# Fitting an antibody Fv to an Enterococcus LSM domain

The site on the LSM domain-containing protein of Enterococcus cecorum poses a mixed chemical problem. Its strands and loops present carboxylates, basic groups and exposed hydrophobic side chains, so a binder has to cover the greasy surface without burying unpaired charges.

Target sequence: MAGLKLWNYLRENVEVIDTKGRIYRGYVYDFVDEVDNEEEDEINIDLINRKFGAPLEITLYESQIKSIRILK

Starting Fv: VH: QVQLVQSGAEVKKPGASVKVSCKASGYTFTRRSINWVRQAPRQGLEWMGMIRRQDGAARYAQKFKDRVTMTRDTSTSTVYMELSSLRSEDTAVYYCARRADNPPGGNAFAYWGQGTLVTVSS VL: DIVMTQTPLSLSVTPGQPASISCRSSESLVEGKAPTFLYWYLHKPGQPPQLLIYLVSNRASGVPDRFSGSGSGTDFTLKISRVEAEDVGVYYCMQSPMYPFTFGGGTKVEIK

Modelled complex:
Amino acid sequence: MAGLKLWNYLRENVEVIDTKGRIYRGYVYDFVDEVDNEEEDEINIDLINRKFGAPLEITLYESQIKSIRILK
Amino acid sequence: QVQLVQSGAEVKKPGASVKVSCKASGYTFTRRSINWVRQAPRQGLEWMGMIRRQDGAARYAQKFKDRVTMTRDTSTSTVYMELSSLRSEDTAVYYCARRADNPPGGNAFAYWGQGTLVTVSS
Amino acid sequence: DIVMTQTPLSLSVTPGQPASISCRSSESLVEGKAPTFLYWYLHKPGQPPQLLIYLVSNRASGVPDRFSGSGSGTDFTLKISRVEAEDVGVYYCMQSPMYPFTFGGGTKVEIK
């Protein structure tokens, strides 16, 4: 899939499926473009872990994302 | 490169307080949480709590909740951990730690301070 | 709290031989297709802990390929295919889906 335009997901609740089929659900609290991190566009997510209830912070780079969608 | 530099070793008496600092550099300070982990002599690693990056709110392990205060100063990129009512079992090396940038990272603590030995003795 | 139990407590290994360390959680760390937030660290005396493995099986940057992690549910394993002198230290697993984050009790690896 061409360009994910990750900046569109800042401050959205999303579901991300990574290239290994793992699923992440949470709130995108930060976006860092490739100029600022010297690699590629990234999003930073507070995962909402339904079983355990506590947010976990993770980072995903664009190349690690198979698909991303906004949750309602 | 990410660096976490902690304050020096301290010797305290039971009942006193200690405040350990952790100065961060090499990244945007407010974009990552800082965690505190300690190791008592001949013991394992023990997570104490964290300062959230977004709002600076602290989360504490229940064991420490009534004796620990974690704060940050964004103008100096420094996190503080203060432990009060010290007991001999609080003798430990105290570490600050930050998660990896490299996804999928979660709470993979890739960056650690050098450690601060706190000795509590009569 | 999720209790992480490591076995064995210590290993004495002939150089070049494999080592295997077990970590068991008191609750399943699996949540559908979400990542399993299980980590391994090596703590050498006089140094801070070093991240070895994140999310069960992924080697951290700079970690040799002789280290591998596996497992699911409540049972996780760290393997060292050929132990070297620089691998000496205490190995810890850690879970982080649930506060407080908890470490296993540690497994000391020594060369005999």

None of these antibodies was made or assayed; all structures and binding effects are computed. Binder residues are marked HC (heavy chain) or LC (light chain), and unmarked residues belong to the target. Numbering is sequential along each chain. Each design was compared with the parent sequence, the best one up to that point.

## HC R99D + LC S96G + LC M98Q

HC Arg99 hydrogen-bonded to Thr59, LC Ser96 grazed Leu56, and LC Met98 lay against Phe52. The substitutions greatly tightened the predicted grip, and this design became the parent sequence. HC Asp99 had no steady partner, but HC Arg53 now hydrogen-bonded to Thr59 and Glu57. Both LC positions kept their contacts, leaving the source of the gain unclear.

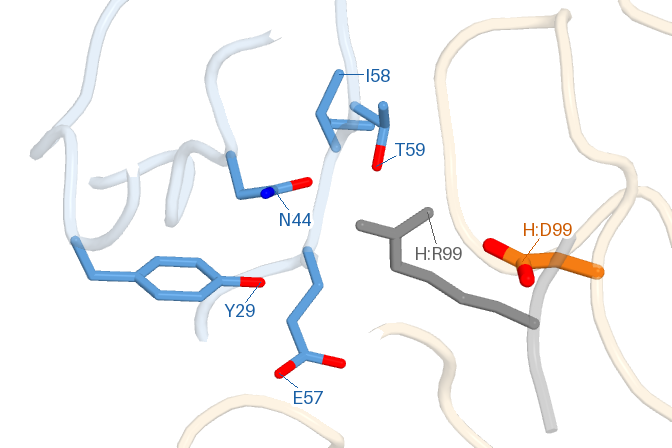
HC R99D, with the old side chain gray, the new one orange, and target residues including Glu57 and Thr59 blue. Each close-up shows one of several predicted models, with close polar atoms joined by dashes; some don't hold up in repeat predictions, and the text doesn't count them.

## HC Q54D + LC P97A + LC Q98M

HC Gln54 touched Tyr29 and Glu57, while LC Pro97 and LC Gln98 rested on Phe52. The modelled result was better binding, and all three substitutions were carried forward. The Tyr29 and Phe52 contacts persisted, LC Glu31 gained a salt bridge to Arg50, and LC Ser28 regained a backbone hydrogen bond with Lys51. The light chain may have settled more closely around that basic loop.

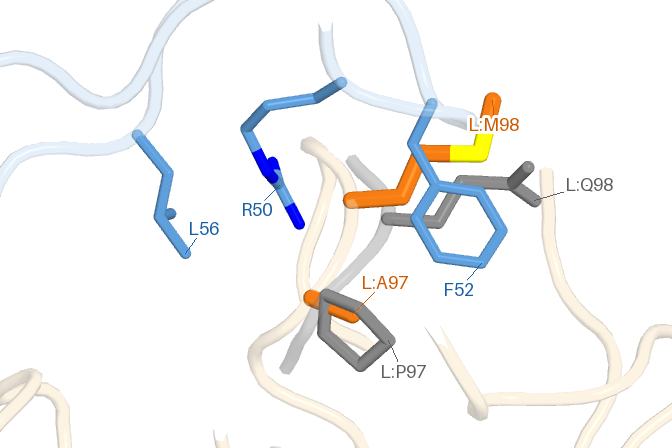
LC P97A + LC Q98M beside Arg50, Phe52 and Leu56.

## HC R32K + LC S28A + LC Y99W

HC Arg32 bonded to Glu42 and Tyr61, LC Ser28 bonded to Lys51, and LC Tyr99 covered Leu56. Predicted affinity fell sharply. Those polar bonds disappeared, and LC Trp99 shifted to Ala54 and Pro55. Lysine keeps the charge but lacks arginine's broad array of hydrogen-bond donors, which may explain part of the loss.

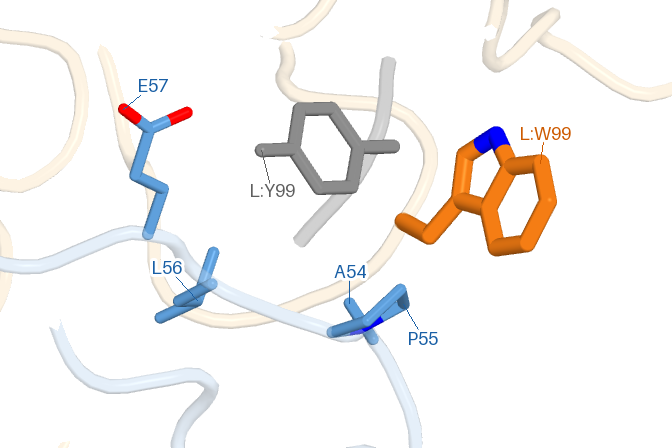
LC Y99W with Ala54, Pro55 and Leu56.

## HC R31Y + LC S28R + LC L55V

HC Arg31 paired with Glu39 and Glu42, LC Ser28 bonded to Lys51, and LC Leu55 brushed Arg22. The computed grip loosened greatly. HC Tyr31 lay on Val32 and Asp36, and LC Arg28 lost the Lys51 bond. Aromatic packing was probably a poor exchange for salt bridges on this acidic patch.

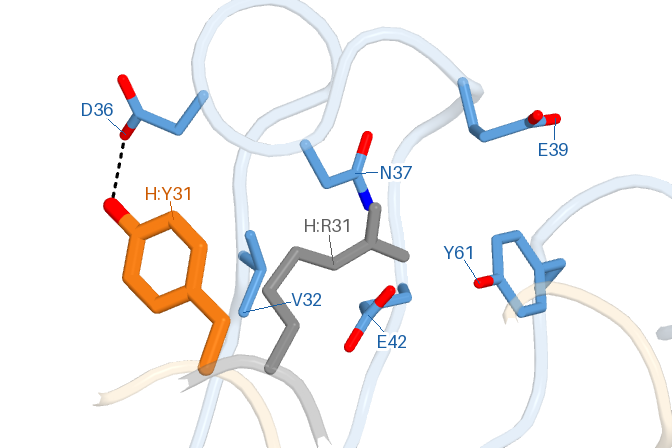
HC R31Y among Val32, Asp36, Glu39 and Glu42.

## HC D101S + HC P104G + LC M98Q

HC Asp101 made a backbone hydrogen bond with Tyr61, HC Pro104 sat against Tyr24, Leu60 and Gln64, and LC Met98 touched Phe52. Little change in binding was predicted, and the parent sequence stayed. The Tyr61 and Phe52 contacts survived, whereas HC Gly104 only skimmed the surface, suggesting that the proline's packing was dispensable.

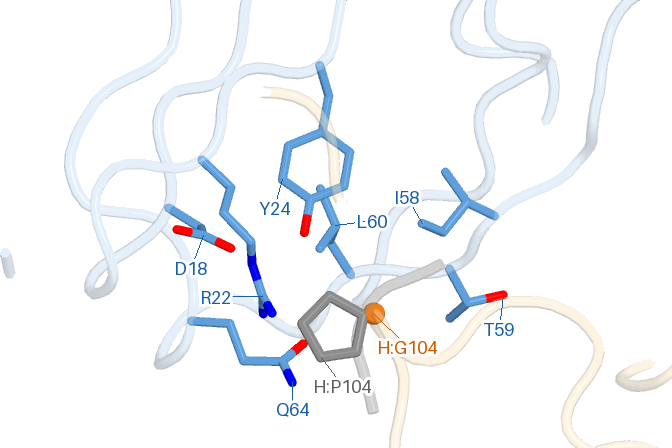
HC P104G near Tyr24, Leu60 and Gln64.

## HC S33G + HC P104N + LC L29Y

HC Ser33 hydrogen-bonded to Glu57, HC Pro104 met Tyr24, Leu60 and Gln64, and LC Leu29 grazed Phe52. Modelled affinity was much reduced. HC Asn104 kept only Gln64, and neither HC Gly33 nor LC Tyr29 held a steady contact. Since removing the proline had been tolerated, the missing serine hydroxyl or a poor fit of the incoming side chains seemed likelier causes.

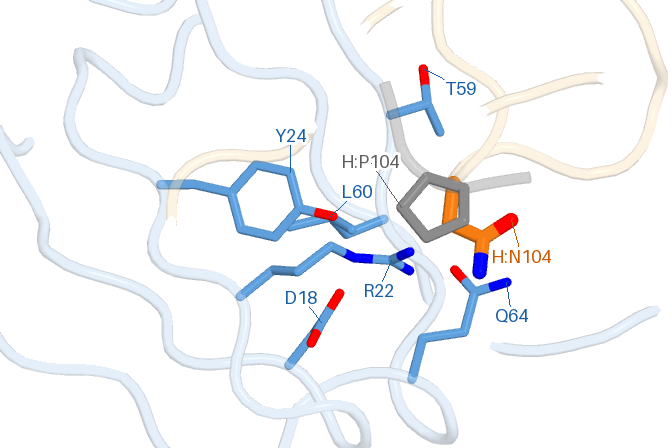
HC P104N near Tyr24, Leu60 and Gln64.

## HC R52Q + LC K33Q

HC Arg52 lay on Tyr29 and paired with Asp46, while LC Lys33 bonded to Ile23 backbone to backbone. The predicted grip stayed about as it was, and the parent sequence was kept. LC Gln33 preserved the main-chain bond. HC Gln52 lost the salt bridge, but HC Arg53 formed one with Glu57, perhaps compensating.

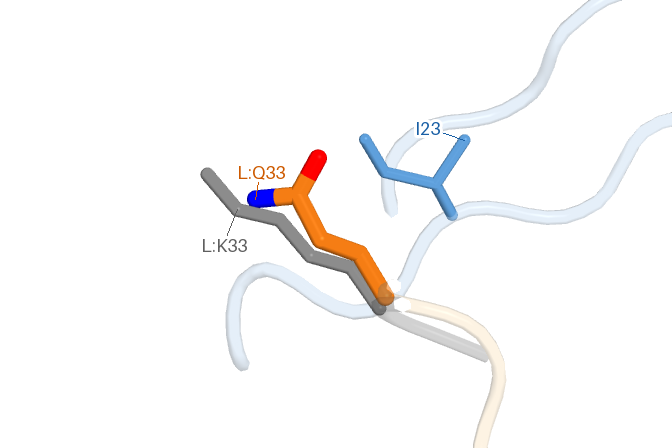
LC K33Q beside Ile23.

## HC R52S + HC R53K + LC M98I

HC Arg52 paired with Asp46, HC Arg53 bonded to Glu42, Asn44 and Thr59, and LC Met98 touched Phe52. The computed result was weaker binding. HC Ser52 hydrogen-bonded to Glu57, HC Lys53 kept Asn44 and Thr59, and LC Ile98 stayed on Phe52. Both salt bridges were gone, however, and losing them together may have been too costly.

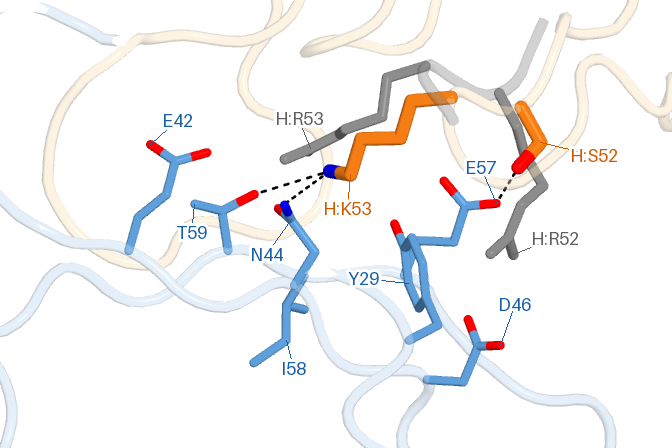
HC R52S + HC R53K with Glu42, Asn44, Asp46, Glu57 and Thr59.

## HC M50W + HC R53N

HC Met50 only brushed Glu57, whereas HC Arg53 engaged Glu42, Asn44 and Thr59. Predicted affinity declined. Neither new residue made a lasting contact; asparagine, short and neutral, presumably could not replace the arginine's reach and charge.

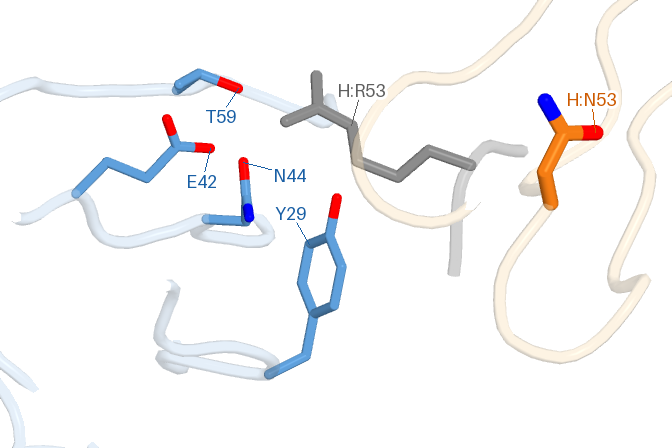
HC R53N with Tyr29, Glu42, Asn44 and Thr59.

## LC K33Q + LC P35Q + LC Y99W

LC Lys33 held Ile23, LC Pro35 rested on Arg22 and Tyr24, and LC Tyr99 covered Leu56. The modelled grip was far weaker. The complex could not be placed reliably, so no contacts could explain why. LC K33Q had been tolerated before, which cast suspicion on losing the rigid proline or adding the bulky tryptophan.

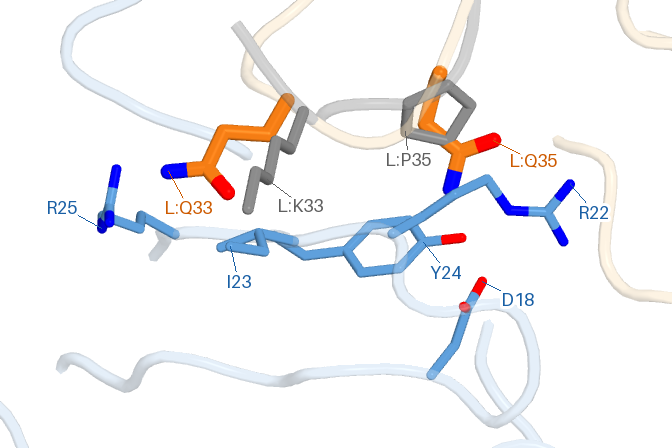
LC K33Q + LC P35Q laid onto the parent's pose, near Arg22, Ile23 and Tyr24.

## HC G105A + LC G96Y + LC A97V

HC Gly105 skimmed Glu57 through Thr59, LC Gly96 grazed Leu56, and LC Ala97 contacted Arg50 and Phe52. Poorer binding was predicted. Yet HC Ala105 gained a main-chain bond with Thr59, LC Tyr96 pressed on Leu56, and LC Val97 kept both partners. The contacts did not account for the decline, though added bulk may have strained the loops.

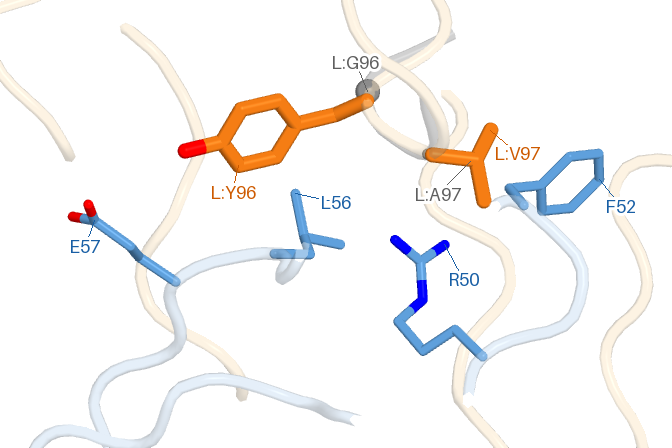
LC G96Y + LC A97V beside Arg50, Phe52 and Leu56.

## HC G105T + LC A97P + LC F101I

HC Gly105 lay lightly along the Thr59 strand, LC Ala97 met Arg50 and Phe52, and LC Phe101 leaned on Leu56. Computed affinity dropped steeply. HC Thr105 and LC Ile101 made no steady contact, and LC Pro97 moved to Leu56. LC Glu31 also lost its packing against Lys51 and Phe52, suggesting a wider loosening around that target loop.

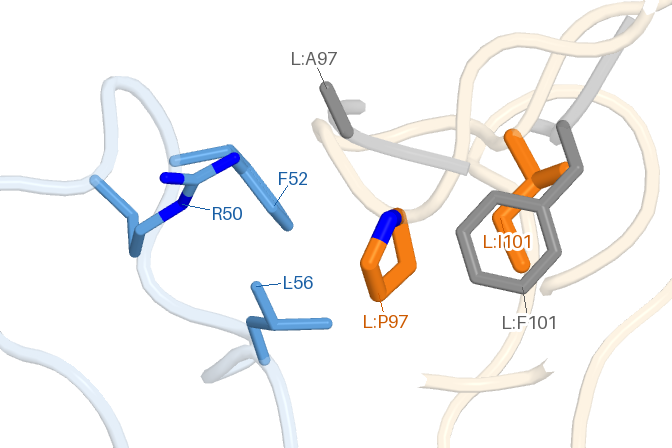
LC A97P + LC F101I with Arg50, Phe52 and Leu56.

## HC N102L + LC S28E + LC A97R

HC Asn102, LC Ser28 and LC Ala97 made backbone hydrogen bonds with Gln64, Lys51 and Arg50, respectively. The substitutions loosened the predicted grip. All those bonds were lost, along with the salt bridge from LC Glu31 to Arg50. LC Arg97 lay against Asn49 and Phe52, where its size and charge may have disturbed the basic loop.

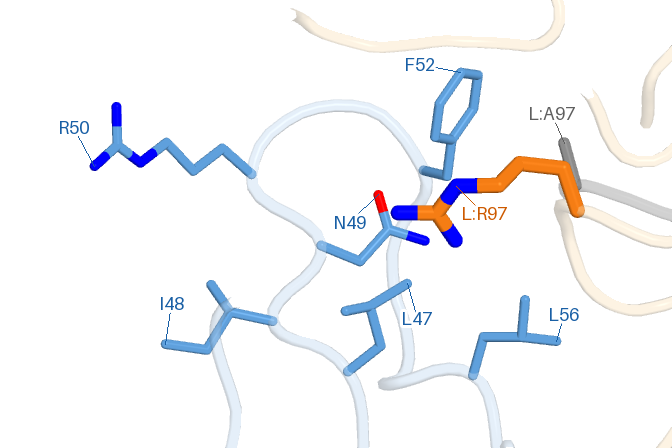
LC A97R among Asn49, Arg50 and Phe52.

## HC G105Q + LC A34S + LC F37I

HC Gly105 skimmed the Thr59 strand, LC Ala34 brushed Ile23, and LC Phe37 spanned Leu56 and Ile58. The modelled result was a large loss of binding. LC Ser34 hydrogen-bonded to the Ile23 backbone, but LC Ile37 no longer reached Ile58, and HC Gln105 made only glancing contact. Reduced hydrophobic cover and a crowded HC loop were both plausible causes.

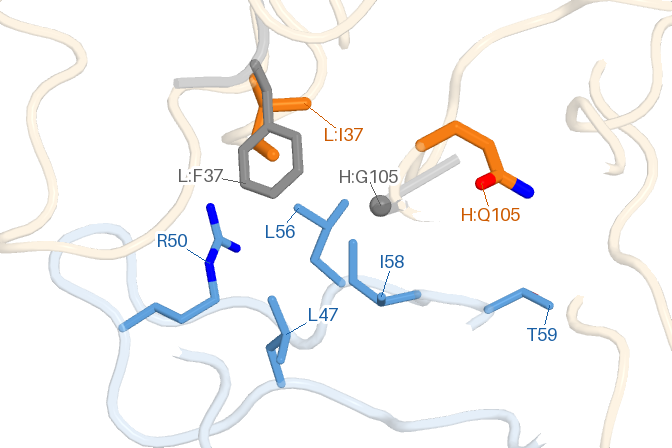
HC G105Q + LC F37I near Leu56, Ile58 and Thr59.

## HC D99R + LC A34L

HC Asp99 had no steady partner, and LC Ala34 scarcely reached Ile23. Predicted affinity improved, and both substitutions were kept. HC Arg99 restored the starting hydrogen bond to Thr59, which HC Arg53 gave up while pairing with Asp30. LC Leu34 nestled against Tyr24 and Leu47. Either the added hydrophobic burial or the positive charge near an acidic surface could have helped.

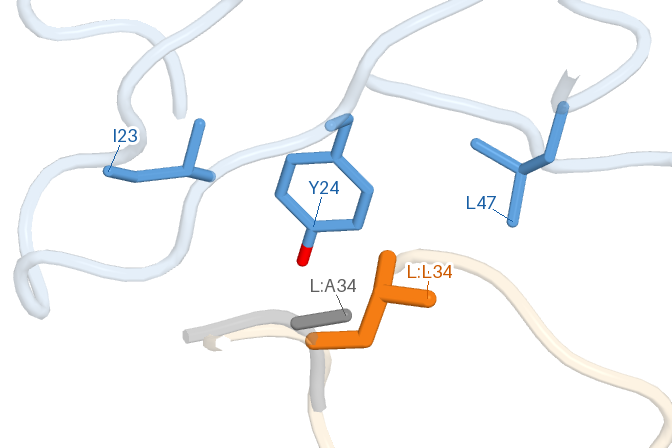
LC A34L with Ile23, Tyr24 and Leu47.

## HC Q54D + LC A34L + LC S96G + LC P97A

That last design, carrying these net substitutions, ranked best in the series. It was predicted to bind far better than the start, with a confidently modelled interface.

Final Fv: VH: QVQLVQSGAEVKKPGASVKVSCKASGYTFTRRSINWVRQAPRQGLEWMGMIRRDDGAARYAQKFKDRVTMTRDTSTSTVYMELSSLRSEDTAVYYCARRADNPPGGNAFAYWGQGTLVTVSS VL: DIVMTQTPLSLSVTPGQPASISCRSSESLVEGKLPTFLYWYLHKPGQPPQLLIYLVSNRASGVPDRFSGSGSGTDFTLKISRVEAEDVGVYYCMQGAMYPFTFGGGTKVEIK

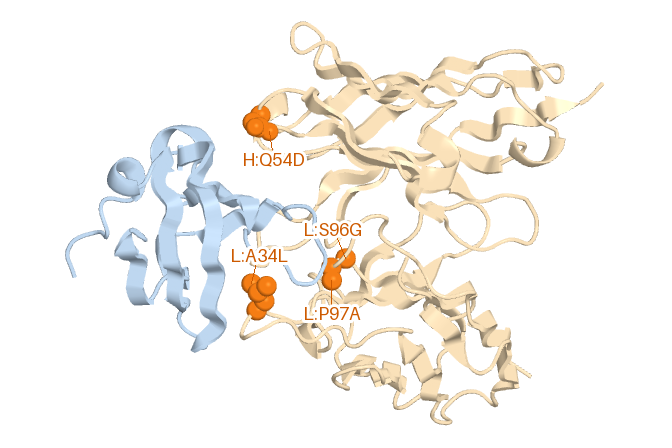
The final complex, with the target pale blue, the binder pale orange, and side chains that differ from the start as orange spheres.

## What this target wants

Because substitutions came in groups, preferences at single positions remain inferences. Against the acidic surface, the predictions favored arginines at HC 31, 32 and 53, reaching Glu39, Glu42 and Asp30, with HC Ser33 bonding to Glu57 and HC Arg99 to Thr59.

On the hydrophobic surface, they favored aromatic LC Phe37, LC Tyr99 and LC Phe101 around Leu56, and nonpolar LC Leu34 and LC Pro35 over Tyr24. LC Ser28 and LC Glu31 suited the loop bearing Arg50 and Lys51. Small residues fared best at LC 96, LC 97 and HC 105, while HC 52, HC 101, HC 104, LC 33 and LC 98 each tolerated at least one alternative.

The predictions argued against replacing the HC 31, 32 and 53 arginines, trading the phenylalanines for isoleucine, putting tryptophan at LC 99, or enlarging the small loop residues, even where that added contacts.